The starting design is a 74-residue minibinder that lays two helices against a bacterial peptidase M28 domain-containing protein.

Starting binder: MSMEELVKTLRRMGRLAMLVVELKQLRREDSDSDDDSDAAELLQRILNSVDDDDDDDFLDEIEEEIERLRRRRR

Target: MQNFSFESALEKKSHQGFNIVARFNPSSETQILIGAHWDTRPYADRDLEKKNFYKPILGANDGASGVAILLELAKLLNKNKPTIGVNLVFFDAEDSGVSEENESYCKGSIFFAKNLPIPNIKEAIILDMVGDKQLSLPIERNSLNFNPTLVRQLWDRAKKLNLKAFKGVVGLAIYDDHVPLFQYANIPSIDIIDFRYPNSFKNYWHTVEDTPKNCSPESLGQVGTLMVDYIFNRKFYFSK

Predicted complex (target, then binder):
Amino acid sequence: MQNFSFESALEKKSHQGFNIVARFNPSSETQILIGAHWDTRPYADRDLEKKNFYKPILGANDGASGVAILLELAKLLNKNKPTIGVNLVFFDAEDSGVSEENESYCKGSIFFAKNLPIPNIKEAIILDMVGDKQLSLPIERNSLNFNPTLVRQLWDRAKKLNLKAFKGVVGLAIYDDHVPLFQYANIPSIDIIDFRYPNSFKNYWHTVEDTPKNCSPESLGQVGTLMVDYIFNRKFYFSK
Amino acid sequence: MSMEELVKTLRRMGRLAMLVVELKQLRREDSDSDDDSDAAELLQRILNSVDDDDDDDFLDEIEEEIERLRRRRR
Repeated sequence: MQNFSFESALEKKSHQGFNIVARFNPSSETQILIGAHWDTRPYADRDLEKKNFYKPILGANDGASGVAILLELAKLLNKNKPTIGVNLVFFDAEDSGVSEENESYCKGSIFFAKNLPIPNIKEAIILDMVGDKQLSLPIERNSLNFNPTLVRQLWDRAKKLNLKAFKGVVGLAIYDDHVPLFQYANIPSIDIIDFRYPNSFKNYWHTVEDTPKNCSPESLGQVGTLMVDYIFNRKFYFSK
Repeated sequence: MSMEELVKTLRRMGRLAMLVVELKQLRREDSDSDDDSDAAELLQRILNSVDDDDDDDFLDEIEEEIERLRRRRR
């Protein structure tokens, strides 16, 4: 557990943050990180109904979806020893920021990147908003710049595994926990994210509609399958 | 992985996602600083207890611990 203090720009007050790390096969020469944020947006500040603005959000897709995959991976990694070192990281304070200040977000991953508790992380994968019923995962643009090899390998593998959520097109540049890992720790990091939640005509992101009812275990299963492939089928990836 | 094992894994992930939502709500039910660490300590204990053999017992233990922490705060 890595403790830190941060200021929530959205709430305009100080908090204690907690980054949580689970390590599997830490003696391996190759170490990777798979991360998700576990904090919840304090306010529904993107909700169309003003009465909902200060209501709490469940954060089912925005946080909990990635965390659920990491917890399932932890159970699988405990039963099946990987040949690489796998570091599951639960980042705090990702989502307390304000829209015009990128570094008001991702306070946990910024602190982690500046105070690395794990040496020699070769690359990282961030899972965020991976629960939508109609999951659509284009290539996030910063990810293509930070680790083009891993992007190509993962989307090629997703296609061969018939994981239809993974779209072979380049999408938006999104500031998420992979950016501080690259900027401050020089870790070639990518973000697996569906920012179109649920579609082009509605928005559940940062609203009271971010609930388990609007998520699907099948969507989590697609991302989880690719993570299992990445961890255990090393012959398809650059670093064995 | 067989189709049956895949279906089991998906059902477990669905229940686990619900428990994660409850864990995150536990963190937000109290604005006082001492309770900020309870959810983090629970998440770390969940990670330390993944050794348990029975998937249903694992999820039941998480649910019981969340309820125990809620009762302690009354």

The binder's first helix sets Met13, Leu16 and Val20 against a helical stretch of the target. Along it, Arg12 forms a salt bridge with target Glu72, Lys24 hydrogen-bonds to target loops, and Arg27 pairs with target Asp92. The second helix brings Ala39, Ala40, Leu43 and Leu47 onto a hydrophobic patch that includes target Trp38, Leu71 and Phe90.

Every structure here, and every gain, loss or tie, is a computational estimate rather than a measurement. Each design is compared with its parent, the best design so far.

## Lys24→Tyr and Ala40→Gly

Suppose Lys24→Tyr and Ala40→Gly enter the binder. What happens to binding? It is predicted to weaken, so the parent stays.

Lys24 donates hydrogen bonds to target Thr40 and the backbone of Asp39, Gly59 and Asp62. Tyrosine makes none of them and merely rests against target Trp38 and Asp39. Gly40, lacking alanine's methyl group, loses most of the contact with target Met1, Phe18 and Trp38. Either loss could be responsible.

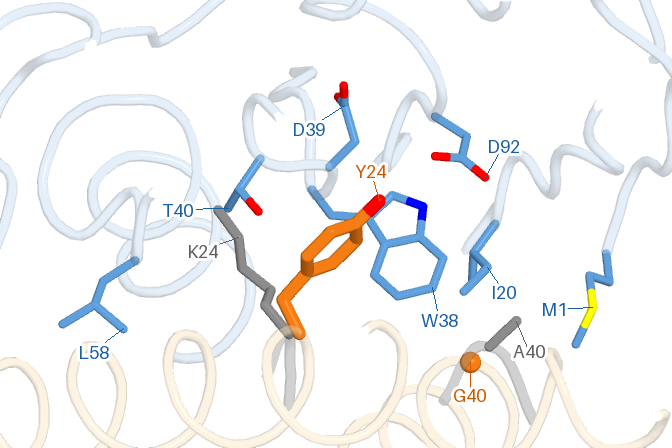
Lys24→Tyr and Ala40→Gly, with old side chains gray, new ones orange, and target residues including Met1, Trp38, Asp39 and Thr40 blue. Throughout, dashed lines are the polar contacts of just the one model drawn; the text counts only contacts that most of the models share.

## Ala40→Pro and Val50→Arg

What's the verdict on Ala40→Pro with Val50→Arg? Favorable: predicted binding is stronger, and both substitutions carry forward.

Pro40 touches target Met1, Phe18 and Trp38, as alanine does. Proline is often tolerated near the start of a helix and may stiffen this one. In the loop beyond, Arg50 gives up valine's contacts with target Lys75 and Asn78. The contacts do not readily explain the gain.

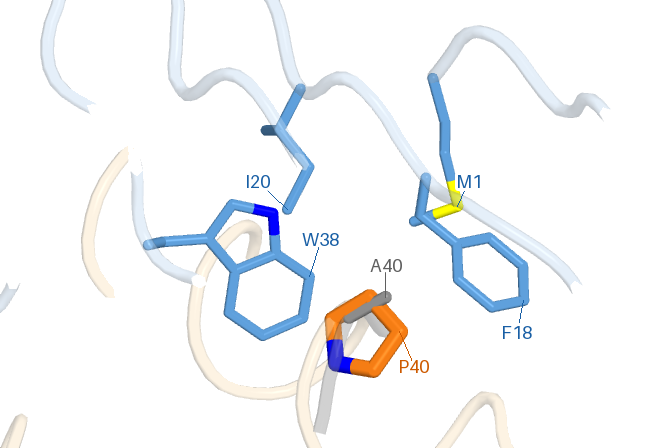
Ala40→Pro beside target Met1, Phe18, Ile20 and Trp38.

## Arg12→Gln and Leu47→Glu

Do Arg12→Gln and Leu47→Glu make a weaker binder? Yes, a far weaker one by prediction, and neither is kept.

This design cannot be placed reliably on the target, so only the old contacts offer clues. Neutral glutamine cannot replace Arg12's salt bridge with target Glu72, and glutamate would bring a charge to where Leu47 meets the nonpolar target residues Ala22, Leu71 and Phe90.

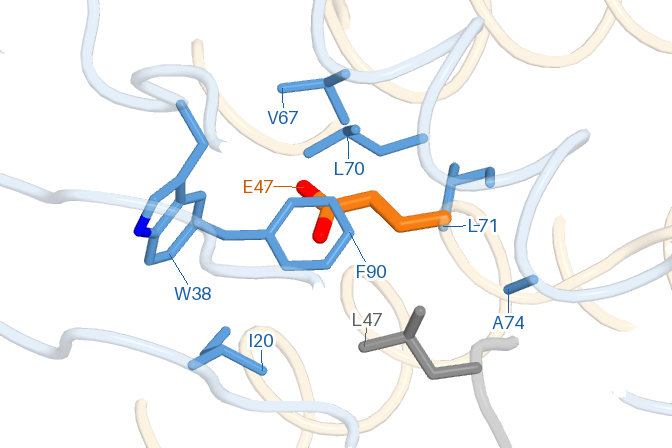
Leu47→Glu, with the variant laid onto the parent's pose near target Ile20, Leu71 and Phe90.

## Met13→Pro and Asp36→Asn

Would swapping the parent for the Met13→Pro, Asp36→Asn design improve binding? No, it is a predicted setback.

Met13 lies against target Glu72 and Leu220, whereas Pro13 only grazes target Pro217. Binder Arg12 also loses its salt bridge, perhaps because a proline in mid-helix distorts the backbone. Asn36, in the connecting loop, settles against target Phe18, and binder Met3 and Leu6 reach target Val228, but these additions apparently do not compensate.

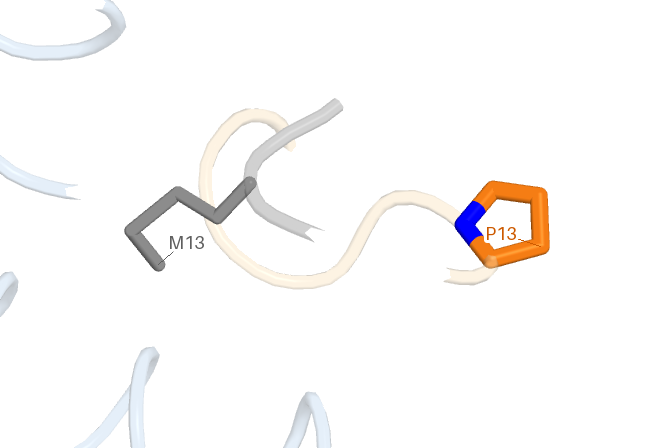
Met13→Pro, with the old binder laid onto the new pose and no target residue close enough to draw.

## Leu10→Arg

Suppose Leu10→Arg is introduced. How does binding respond? It is expected to improve, and this design becomes the parent.

Both side chains reach from the first helix to target Glu218. Arginine probably suits that acidic neighbor better, since it offers a positive charge as well as a long stem for packing.

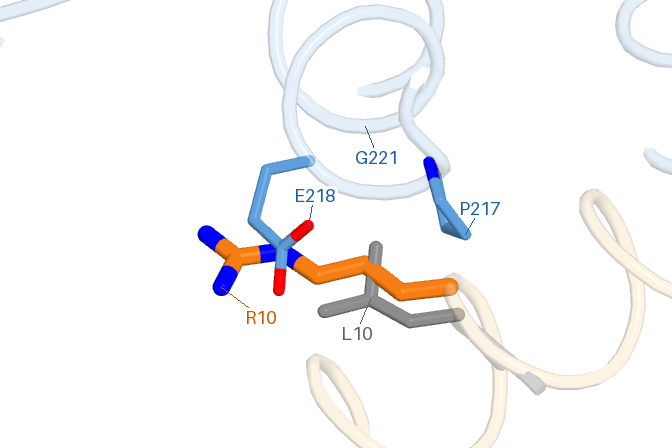
Leu10→Arg beside target Pro217, Glu218 and Gly221.

## Gln25→Tyr

What's the verdict on Gln25→Tyr? Unfavorable: modelled binding is much weaker, so glutamine stays.

Gln25, late in the first helix, rests on target Leu58. Tyrosine keeps that contact and adds target Pro56, but binder Lys24 loses contacts with target Trp38 and Gly59, and binder Ala39 comes away from Trp38. The ring may gain its extra contact by unsettling the surrounding fit.

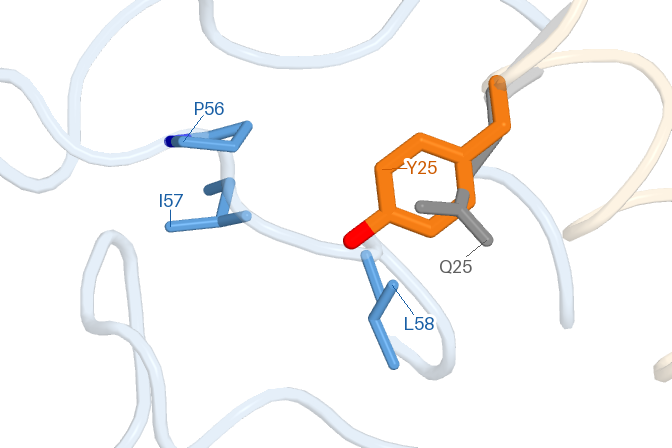
Gln25→Tyr beside target Pro56, Ile57 and Leu58.

## Gln25→His and Ala39→Pro

Do Gln25→His and Ala39→Pro weaken the binder? Yes, the predicted loss is large, and both are dropped.

His25 only brushes target Leu58, and Pro39 retains little of alanine's contact with target Trp38. Binder Lys24 trades some loop contacts for others. Rings may fit poorly at position 25, though the proline could equally be at fault.

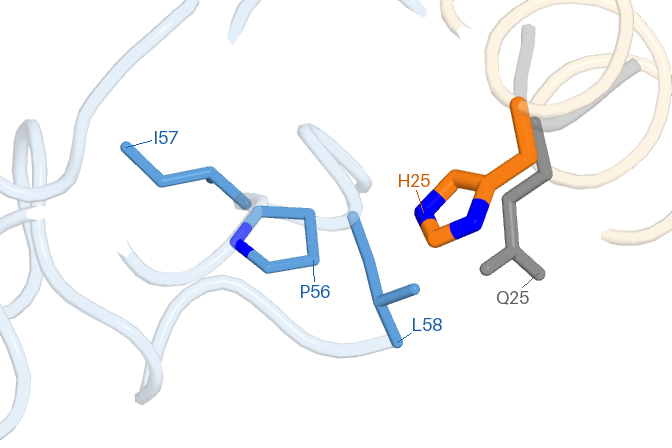
Gln25→His beside target Pro56, Ile57 and Leu58.

## Arg27→Met and Asp36→Gln

Would a design with Arg27→Met and Asp36→Gln improve on the parent? No, it is computed to be a major setback.

Methionine still lies against target Trp38 but cannot reproduce Arg27's salt bridge with target Asp92. Binder Asp36 only skims target Gln16 and Phe18, and Gln36 finds no lasting partner. The missing charge pair is the likelier cause, although it is not tested alone.

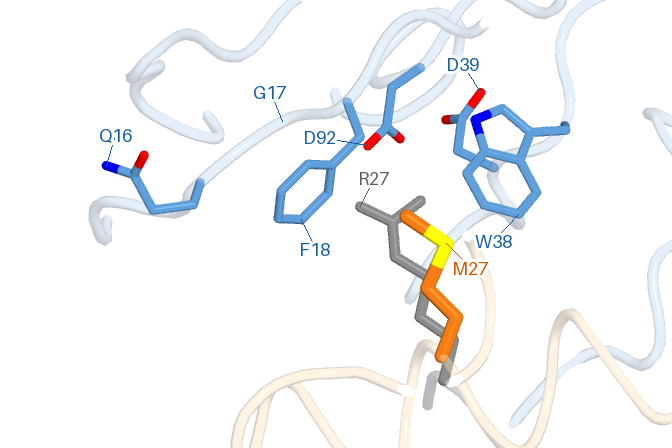
Arg27→Met near target Phe18, Trp38 and Asp92.

## Lys24→Arg and Gln44→Ile

Suppose the binder takes on Lys24→Arg and Gln44→Ile. What becomes of binding? It is predicted to fall sharply, leaving the parent in place.

Arg24 keeps lysine's hydrogen bonds and adds others to the backbone of target Gly59 and Asp62. Position 44, on the second helix, has only glancing contact near target Ile20 either way. These contacts do not explain the loss, a reminder that a busier interface need not be a better one.

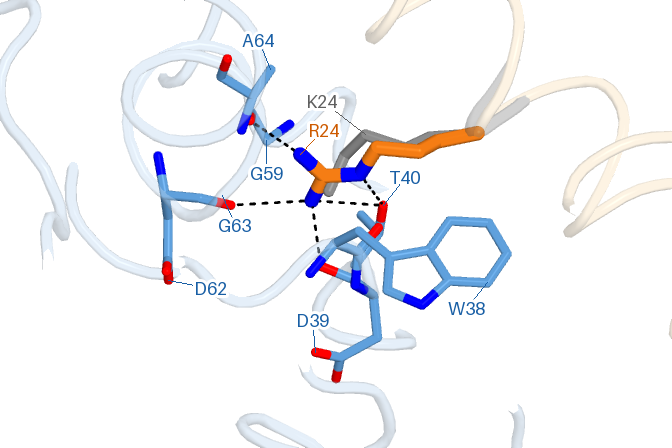
Lys24→Arg among target Trp38, Asp39, Thr40, Gly59 and Asp62.

## Asp32→Gln and Pro40→Asn

What's the verdict on Asp32→Gln with Pro40→Asn? Indifferent: predicted binding hardly changes, and the parent is retained.

Loop position 32 has no stable target partner before or after. Asn40 holds on to target Trp38 but leaves Met1 and Phe18, while binder Ala39 and Leu43 lose some packing. Proline's wider contact therefore seems dispensable here.

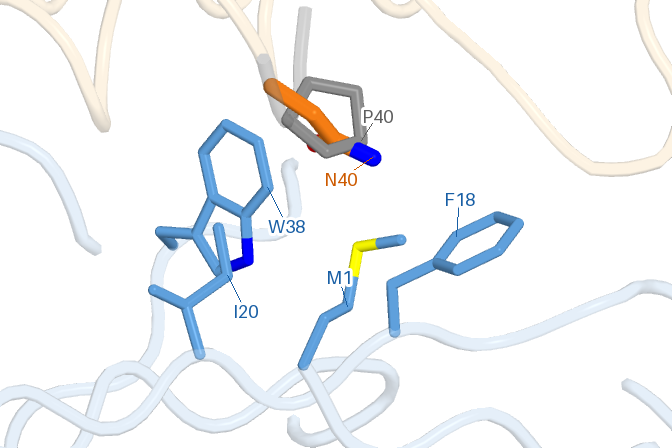
Pro40→Asn beside target Met1, Phe18, Ile20 and Trp38.

## Arg12→Leu and Leu43→Val

Do Arg12→Leu and Leu43→Val make a weaker binder? Yes, it is expected to be far weaker, and the pair is discarded.

No trustworthy bound arrangement emerges. Leucine removes the charge that pairs with target Glu72, and valine may be too short to fill Leu43's place among target Ile20, Trp38, Leu71 and Phe90. As with Arg12→Gln, a second substitution obscures how much the arginine itself matters.

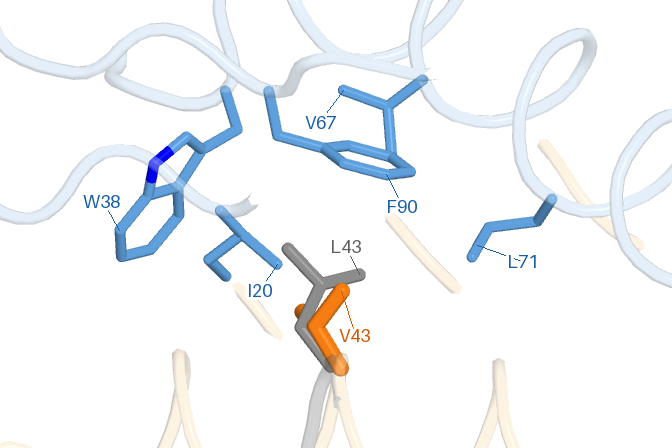
Leu43→Val near target Ile20, Trp38, Leu71 and Phe90.

## Asp32→Glu and Ala39→Lys

Would trading the parent for the Asp32→Glu, Ala39→Lys design help? No, the prediction is a severe setback.

The binder's placement becomes uncertain. In the parent, Asp32 has no regular target contact, while Ala39 sits directly against target Trp38. A long, charged lysine may not fit where a methyl group does, which makes it the more plausible culprit.

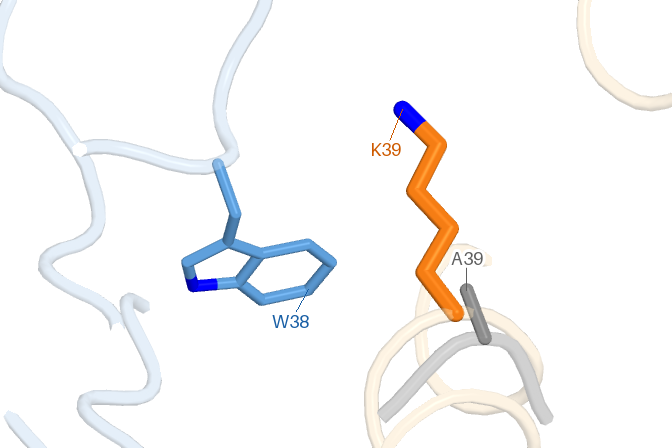
Ala39→Lys beside target Trp38.

## Arg10→Trp and Leu47→His

Suppose Arg10→Trp and Leu47→His are made together. What happens? Modelled binding weakens greatly, so neither carries forward.

The binder shifts on the target. Trp10 leaves target Glu218 and spreads over a surface including Ile69, Pro217 and Leu220. The more polar His47 abandons target Ala22, Leu71 and Phe90 for Phe24 and a backbone hydrogen bond to Asn78. Binder Arg12 loses its salt bridge too. Either substitution could drive the displacement.

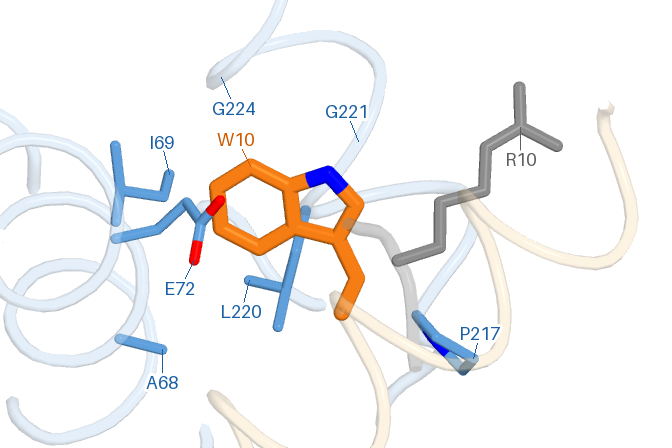
Arg10→Trp near target Ile69, Glu72, Pro217 and Leu220.

## Leu47→Phe

What's the verdict on Leu47→Phe? Unfavorable: computed binding is far weaker, and the parent stands.

Phenylalanine keeps leucine's partners and adds target Ile20, Ala74 and Leu88, while binder Lys24 loses touch with target Ala64. Because this substitution comes alone, it suggests that being hydrophobic is not enough at position 47. The ring may be too bulky for the helices to seat well.

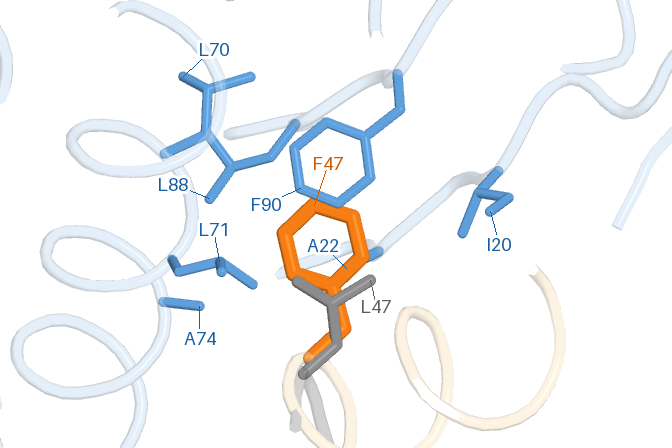
Leu47→Phe among target Ile20, Ala22, Leu71, Ala74, Leu88 and Phe90.

## Asp32→Glu and Asp55→Glu

Do Asp32→Glu and Asp55→Glu weaken the binder? No, predicted binding is about the same, and the parent stays.

Both loop substitutions lengthen a side chain while preserving its charge. Glu32 finds no steady partner, and Glu55 maintains the salt bridge with target Lys75 while adding some packing. Tolerance of Glu32 here points to Ala39→Lys as the problem in their earlier pairing.

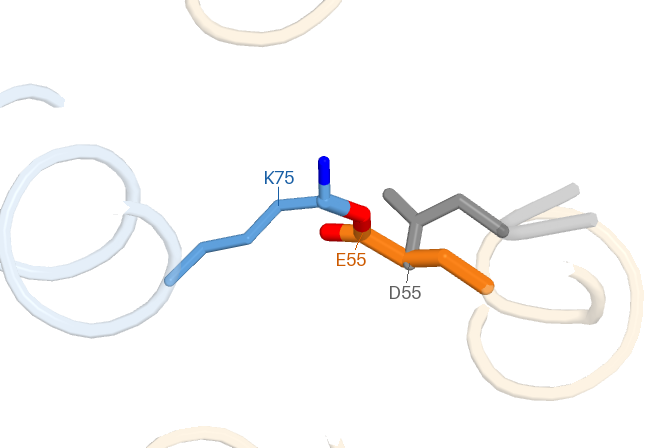
Asp55→Glu beside target Lys75.

## Ala17→Met and Leu47→Ile

Would replacing the parent with the Ala17→Met, Leu47→Ile design improve binding? Yes, it is a predicted improvement, and both substitutions are kept.

Ala17, midway along the first helix, scarcely reaches the target. Methionine extends to target Ala64, Ser65, Pro212, Cys215 and Leu220, apparently filling unused space with a flexible, nonpolar chain. Ile47 keeps target Phe90 but gives up Ala22 and Leu71. Met17 looks the likelier source of the gain, though neither substitution is tested alone.

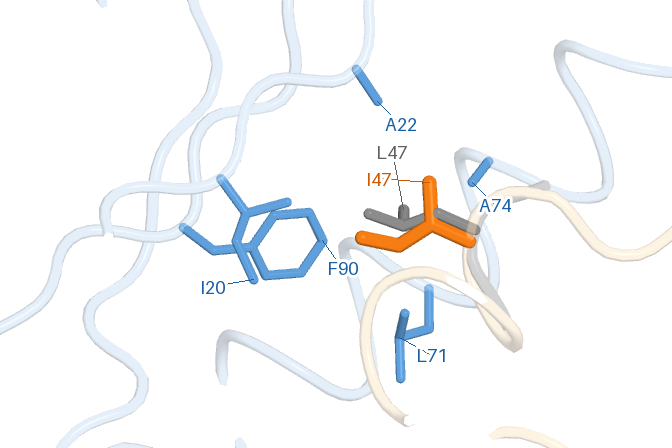
Leu47→Ile near target Ala22, Leu71 and Phe90.

## The resulting design

That last design is the best overall. It carries Leu10→Arg, Ala17→Met, Ala40→Pro, Leu47→Ile and Val50→Arg, has a confidently modelled interface, and is predicted to bind far better than the start.

Final binder: MSMEELVKTRRRMGRLMMLVVELKQLRREDSDSDDDSDAPELLQRIINSRDDDDDDDFLDEIEEEIERLRRRRR

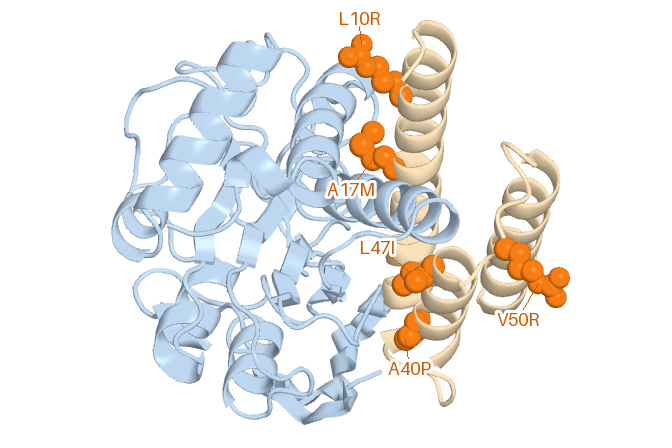
The whole final complex, with the target pale blue, the binder pale orange, and side chains that differ from the start as orange spheres.

## What this target wants

The predictions favor a first helix with a nonpolar center, where Met13, Leu16, Met17 and Val20 cover the target around Ala64, Leu71 and Leu220. Positive side chains flank it, with Arg10, Arg12 and Arg27 meeting target Glu218, Glu72 and Asp92 respectively. Of these arginines, only Arg10 has its benefit shown in isolation. Against the target's loops, the favored pair is Lys24, donating hydrogen bonds, and Gln25.

On the second helix, the predictions favor a small Ala39 against target Trp38, leucine at 43, and leucine or isoleucine at 47 against target Phe90. Binder position 40 accepts proline or asparagine, and loop positions 32 and 55 appear to tolerate conservative changes.

The clearest things to avoid are tyrosine at 25 and phenylalanine at 47, which add contacts yet sharply lower predicted binding. With less certainty, the paired substitutions also warn against proline at 13, a larger residue at 39, polar side chains at 47, replacing Lys24, and removing the charge at 12 or 27.